Redesigning a minibinder against a galactitol-specific IIA protein

The target is the PTS system galactitol-specific IIA component from Alkalibaculum bacchi.

Target sequence: MGLQDFLNNDLVFIHTSARTSEEVFKQVADKAMSMDMITDAFLEKVTEREKNFPTGIETERFGVAIPHTNPEYVTKQFIAVVTSEEGVPFSRMDDANAQIKAKVIFVLGLNEPHTQLESLQAIMAVLQNDDKIQQILDSTDVEQVIKSILA

Starting binder sequence: DEAEALARAVQRRLIAQGLRVYVLVFGYYDPDGDDGEPSYLLIAFTLDRVKVFDDVEPDDDPDEIAAAFNQ

Backbone model:
């Protein structure tokens, strides 16, 4: 199963007004809960995990983040996409004393991540391609965002 | 979390070698696995290389994983 099987039109949040990672997580969790994809604990656990083990990544031109939590808090797998024009602050994975402003955030709901290796590798390919990140940021339409990720 | 500590230890070793590397770890439950304990998937990547290590245990040796990344 590839990345297209876990991207969901209802979990694409274009140009979020959220200003903190916690606000991003709540935005995603509220929607994912309404779709029965997470447990009640997901919001708390993803917030705690990001605080303790940051997922911020600095590419050549952009900050990105890939927040996630343990599998027991996810009942149906998903990949949520959040974009931000101003960027949401995340600490860097490789240096917790440094921050980035994440303009593309992949919130991962994975309960069987070993079976989703192709999807994870596809996300890594997006993180390695600043032109694709720019296309995602320029998108104002959910279908365009998904097309840019999958292209 | 013991698996995250392993991931950070692997990342630290690779950074000490001069790599700009990111290391992710995910827990999962393998239905064929023993006793319902989680297994772990570790993904280490740079801007131009990705290596996947499945069935990682939190007490595995980070030096061995870092060496395998370079192979």

All structures and outcomes here are computed predictions, untested by experiment.

What does R8I, in the binder's first helix, do?

Result: Predicted binding is weaker. The arginine only grazes target M93, whereas the isoleucine rests against target F53. A new hydrophobic contact would ordinarily look useful, so the contacts do not explain the loss. The substitution is dropped.

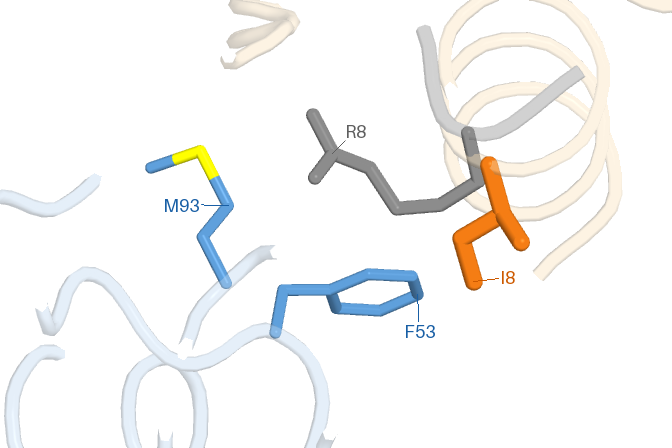
R8I near target F53 and M93, with the old side chain in gray, the new one in orange and target residues in blue. These views use one predicted model apiece and draw its polar contacts as dashes; the text goes by what most predictions agree on, which may be fewer bonds.

How does R20K/Y29F, a pair of binder loop substitutions, fare?

Result: Predicted binding is about the same. Lysine keeps the positive charge at position 20, trading a salt bridge with target D94 for one with target E58, and still sits near the like-charged target R92. Neither ring at position 29 makes a lasting contact, though binder F45 gains one with target I57. The starting design stays.

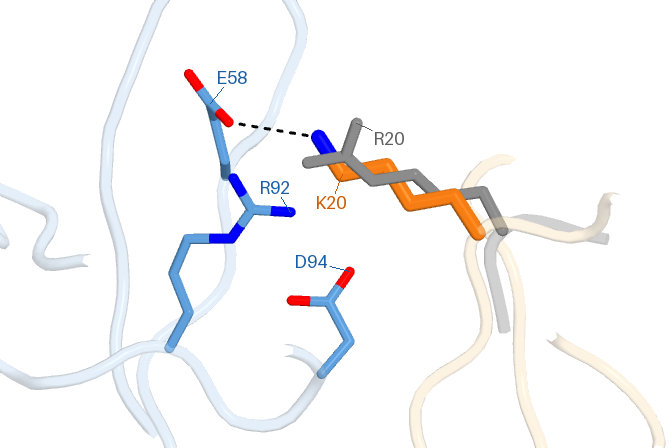
R20K with target E58, R92 and D94.

What happens with V25L/F26I in the binder's first strand?

Result: The calculation has no clear preference. Binder F26 lies against target H68, L108, L110, P113 and L120, while the smaller isoleucine reaches P113 and Q116. Position 25 loses its faint contact with target R49 and H68. The lost packing has surprisingly little effect, and the pair is set aside.

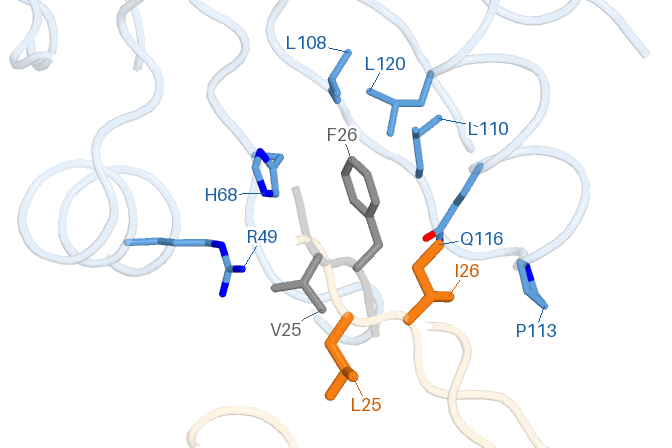
V25L/F26I with target R49, H68, L108, L110, P113, Q116 and L120.

What about Y28R, further along that strand?

Result: Predicted binding hardly moves. The tyrosine leans on target P113 and H114, but the arginine finds no consistent partner, and binder E4 loses touch with target F53. These contacts seem dispensable in the starting design, which remains the best so far.

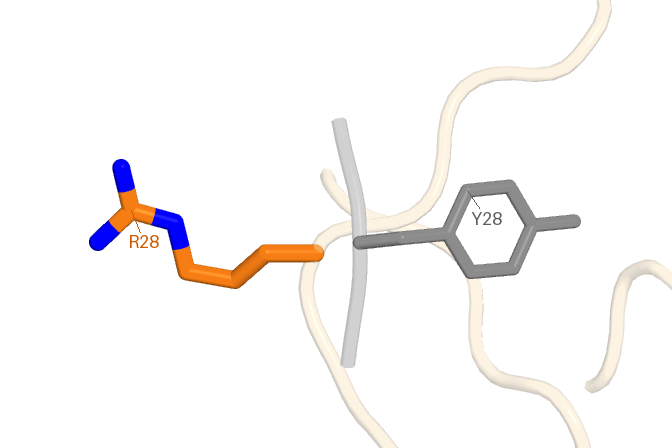
Y28R, with the old binder laid onto the new pose.

How does the binder respond to Y29F/D48R in its loops?

Result: This candidate is favored by the calculation. Position 29 still has no regular contact, and position 48 only brushes target Q128 before and after its charge reversal. The gains lie elsewhere: binder F45 meets target I57, and the backbone of binder R49 hydrogen bonds to target Q128. The benefit may be indirect, and neither substitution is tested alone. Both are carried forward in the new best design so far.

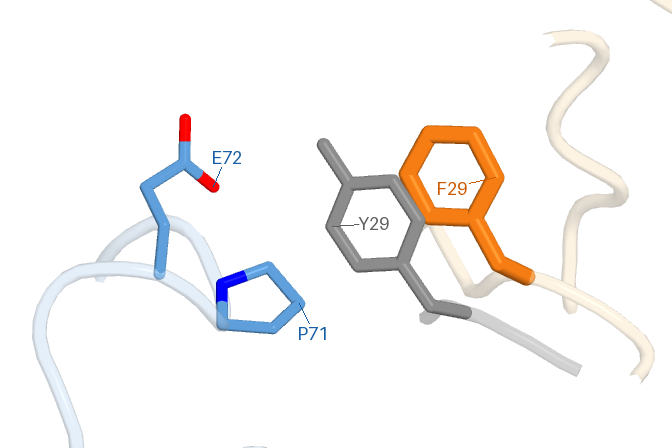
Y29F with target P71 and E72.

What does Y22L/F26S do to the binder's first strand?

Result: Predicted binding is much weaker. Binder Y22 sits against target I57, M93 and D94 and hydrogen bonds to the backbone of target E58. Leucine's side chain cannot make that bond and, in a shifted pose, meets target T55, I66, H68 and M93. Serine at 26 keeps target P113 and hydrogen bonds to Q116, but gives up H68, L110 and L120. Removing both rings probably leaves too much nonpolar surface uncovered, and the pair is discarded.

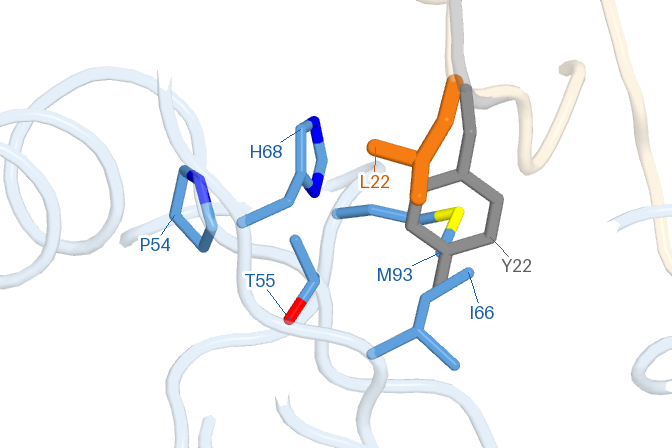
Y22L with target P54, T55, I66, H68 and M93, the old binder laid onto the new pose.

What comes of D1N/R49Y, at the binder's N-terminus and in a loop?

Result: The calculation sees little difference. Either residue at position 1 merely skims target F53. Tyrosine at 49 stays near target Q128 but loses the backbone hydrogen bond, suggesting that this bond is not essential. Neither substitution is kept.

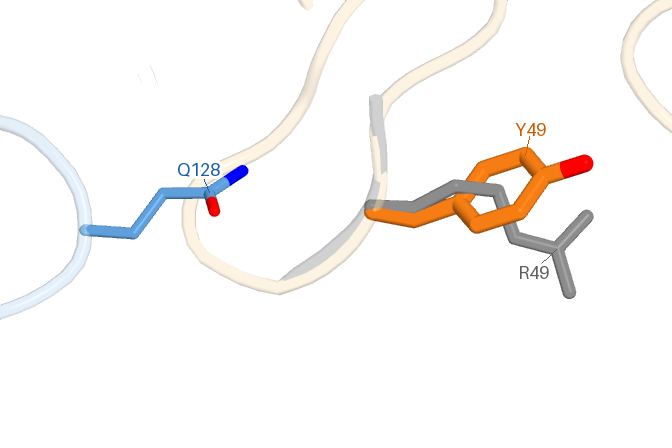
Binder R49Y beside target Q128.

How does R48H/R49E, in that same binder loop, compare?

Result: Predicted binding is essentially unchanged. Both new residues only graze target Q128, and the backbone bond again disappears. As the pose moves, binder R8 meets target F53 and binder I15 meets target D94, while the losses include binder R20's salt bridge to target E58. The loop does not appear to need its arginines, but the best design so far stands.

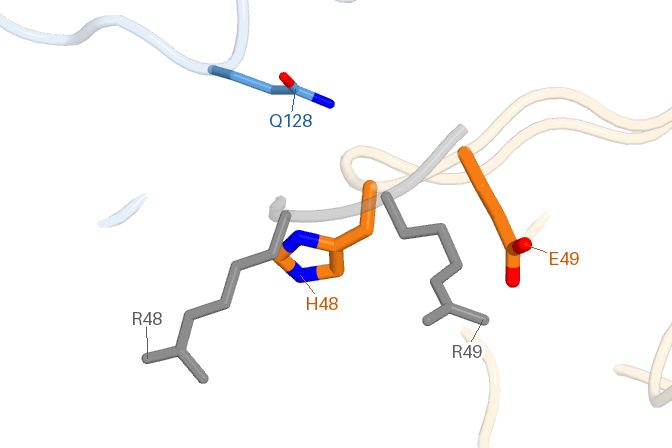
Binder R48H/R49E beside target Q128.

What is the effect of the binder loop substitutions V21Y/R49T?

Result: The calculation disfavors them. Position 21 makes only glancing contact with target D94 either way. Threonine at 49 loses the backbone bond to target Q128, while binder V25 gains one to target R49. Earlier candidates tolerate losing the Q128 bond, so the contacts offer no clear cause. The pair is dropped.

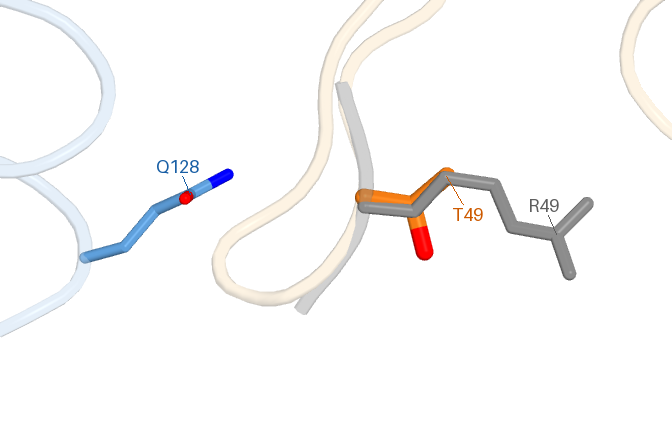
Binder R49T beside target Q128.

How does E4P/F45Y, in the binder's first helix and second strand, fare?

Result: Predicted binding weakens. Proline keeps the contact with target F53 but forfeits the salt bridge to target R49. Binder F45 touches target I57, M124 and L127, whereas the tyrosine meets L120 and M124 in an altered pose. The lost charge pair, a proline in a helix or a hydroxyl on a nonpolar patch could each be responsible. Neither substitution goes forward.

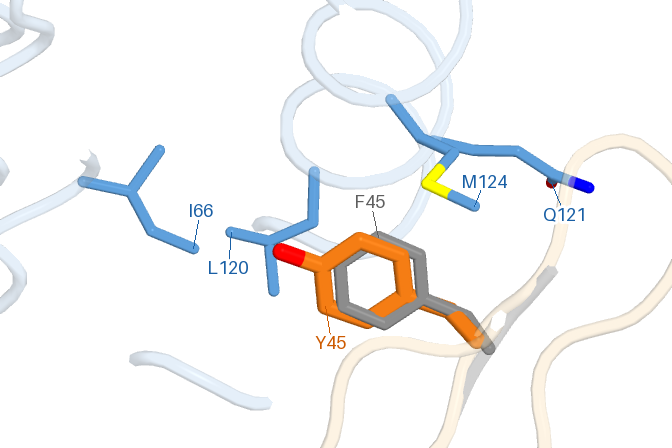
F45Y with target I66, L120, Q121 and M124, the old binder laid onto the new pose.

What happens with R20Y/R48H in the binder's loops?

Result: This pair is disfavored by the calculation. Binder R20 forms salt bridges with target E58 and D94. The tyrosine instead lies against target I57, E58, M93 and D94 and hydrogen bonds to the E58 backbone, a bond that binder Y22 loses as the pose shifts. The new ring may be competing with Y22 while sacrificing charge pairing, though R48H could contribute. The pair is not kept.

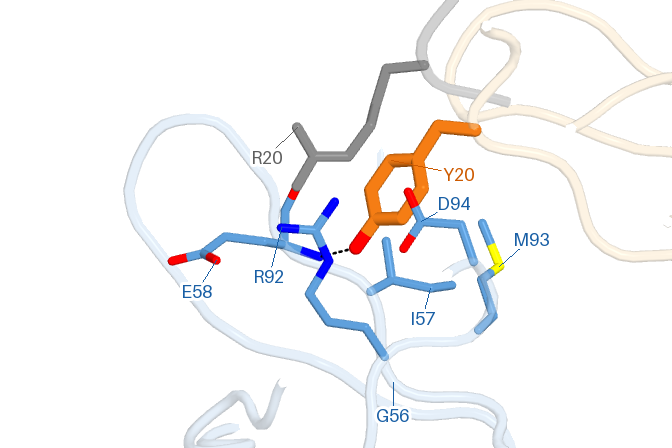
R20Y with target G56, I57, E58, R92, M93 and D94.

What does L24D, in the binder's first strand, do?

Result: Predicted binding is much stronger. The leucine rests on target I66 and M93; the aspartate keeps M93 and forms a salt bridge with target R49. Binder E4 now also nestles against that arginine, and the backbone of binder V25 hydrogen bonds to it. Some packing by binder F26 and Y28 is lost, but pairing with the target's positive charge probably outweighs it. A position with hydrophobic neighbors can still have a charged partner within reach. L24D joins Y29F/D48R in the best design so far.

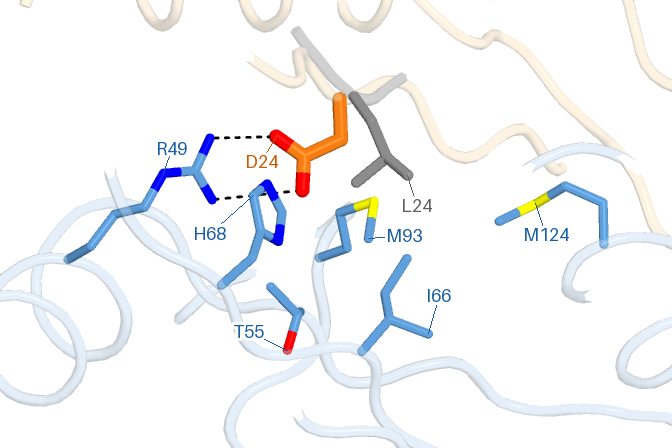
L24D with target R49, T55, I66, H68, M93 and M124.

What about E4L/Y28M, in the binder's first helix and first strand?

Result: The candidate's predicted binding is weaker. Leucine at 4 retains target F53 but loses the packing and salt bridge with target R49. Binder Y28 now spans target N111, E112 and P113, of which methionine keeps only P113. Either loss could matter, and the pair is discarded.

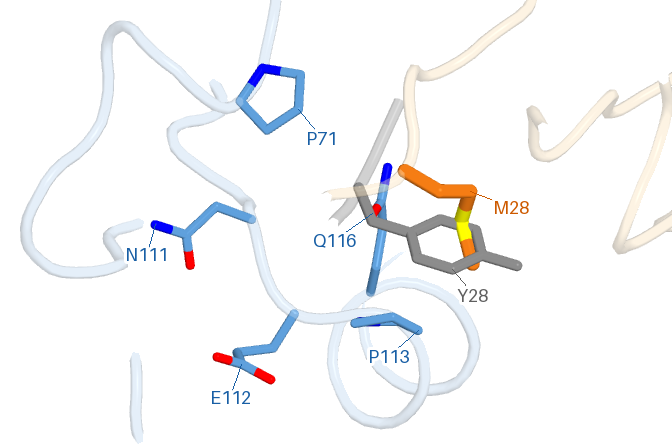
Y28M with target P71, N111, E112, P113 and Q116.

How does F29I/V52S, in a binder loop and the third strand, compare?

Result: It comes out about level in the calculation. By this stage binder F29 touches target P71 and E72 and shares a backbone hydrogen bond with target N111; isoleucine holds none of these. Serine at 52 still meets target L117. The pose shifts, and new contacts from binder I15 and R20 to target D94 may compensate. The best design so far is unchanged.

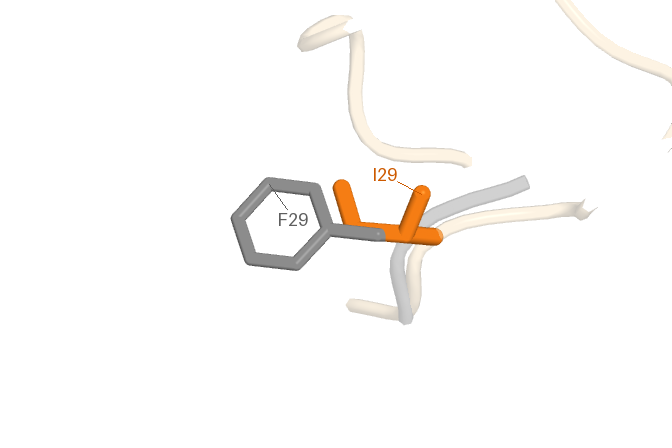
F29I, with the old binder laid onto the new pose.

What comes of E4L/L41R, in the binder's first helix and second strand?

Result: Predicted binding stays much the same. Position 4 again loses its salt bridge to target R49. Binder L41 lies against target Q116 and L117, and the arginine keeps L117 while hydrogen bonding to Q116 and the backbone of target P113. Either these bonds offset E4L, or E4L costs little and Y28M explains the earlier decline. Neither substitution is adopted.

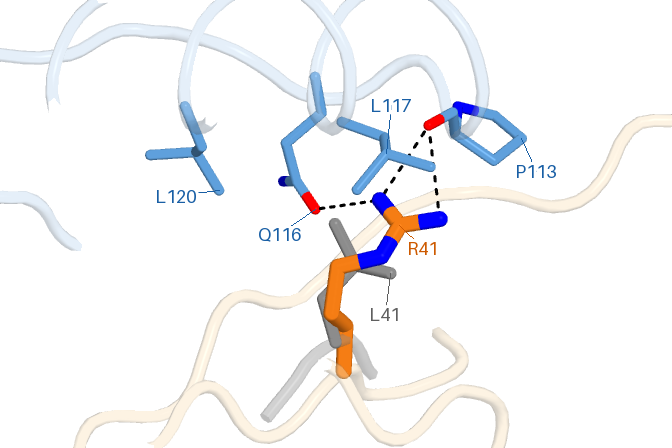
L41R with target P113, Q116, L117 and L120.

What does L47I do in the loop after the binder's second strand?

Result: It is strongly disfavored by the calculation. Leucine sits against target T59, while isoleucine only skims target E60 and Q128. Binder F26 also loses target I66, and binder G27 loses its backbone bond to target Q116. The two side chains are the same size, so branching closer to the backbone may be what disturbs the fit. Leucine stays.

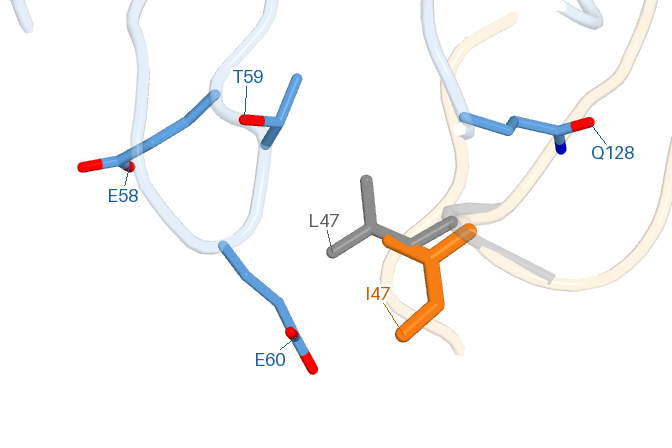
L47I with target E58, T59, E60 and Q128.

What is the effect of D59S, in another binder loop?

Result: There is no appreciable change in predicted binding. Neither residue has a lasting contact with the target, which probably explains the indifference, although binder I43 loses touch with target M124. The substitution is not kept.

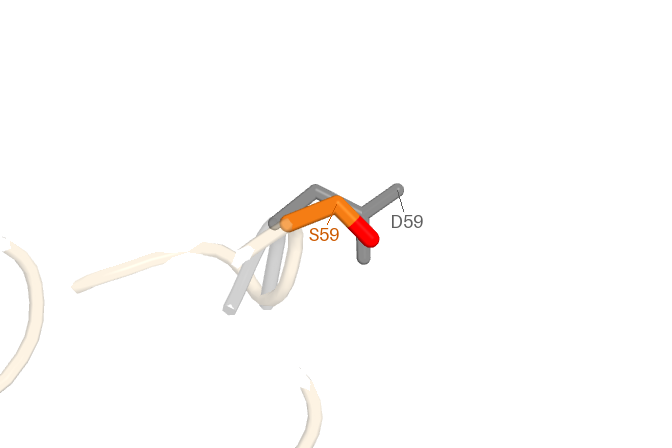
A close-up of D59S on the binder.

The best design overall carries L24D/Y29F/D48R, and its predicted binding is much stronger than that of the start, with a confidently modelled interface.

Final binder sequence: DEAEALARAVQRRLIAQGLRVYVDVFGYFDPDGDDGEPSYLLIAFTLRRVKVFDDVEPDDDPDEIAAAFNQ

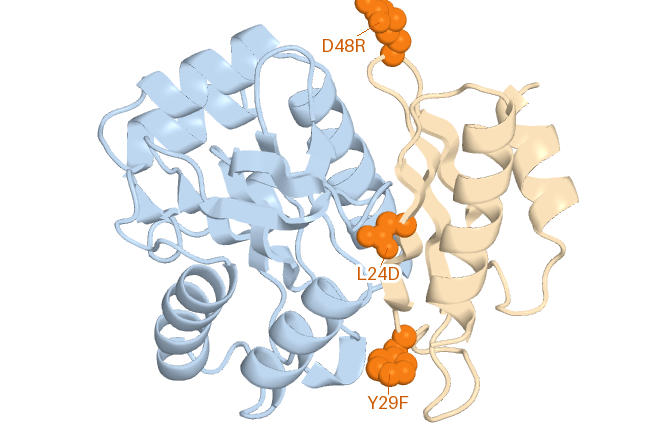
The final complex, with the target in pale blue, the binder in pale orange and side chains that differ from the start as orange spheres.

Against this target, the predictions most clearly favor aspartate at binder position 24, paired with target R49, and leucine at 47, against target T59. Each is supported by a single substitution with a large effect. Binder E4 also pairs with target R49, though its own contribution is unresolved.

Around these, the favored design places aromatic rings on largely nonpolar surface: binder Y22 on target I57 and M93, with a hydrogen bond to the E58 backbone; binder F26 on target I66, H68, L108 and L120; and binder F45 on target I57 and M124. Binder Y28 covers target N111 to P113, while binder L41, I43, V50 and V52 line the target helix bearing L117, L120 and M124. The case for each ring is less certain, since the losses come from paired substitutions, and isoleucine at 26 and arginine at 28 are tolerated in the starting design. Y29F and D48R are favored together, yet both positions accept other residues.

The predictions argue against isoleucine at binder positions 8 and 47, against removing the rings at 22 and 26 together, and against the pairs E4P/F45Y, E4L/Y28M, R20Y/R48H and V21Y/R49T. They favor matching the charge of target R49 and preserving the shape of the nonpolar fit over simply adding hydrophobic contact.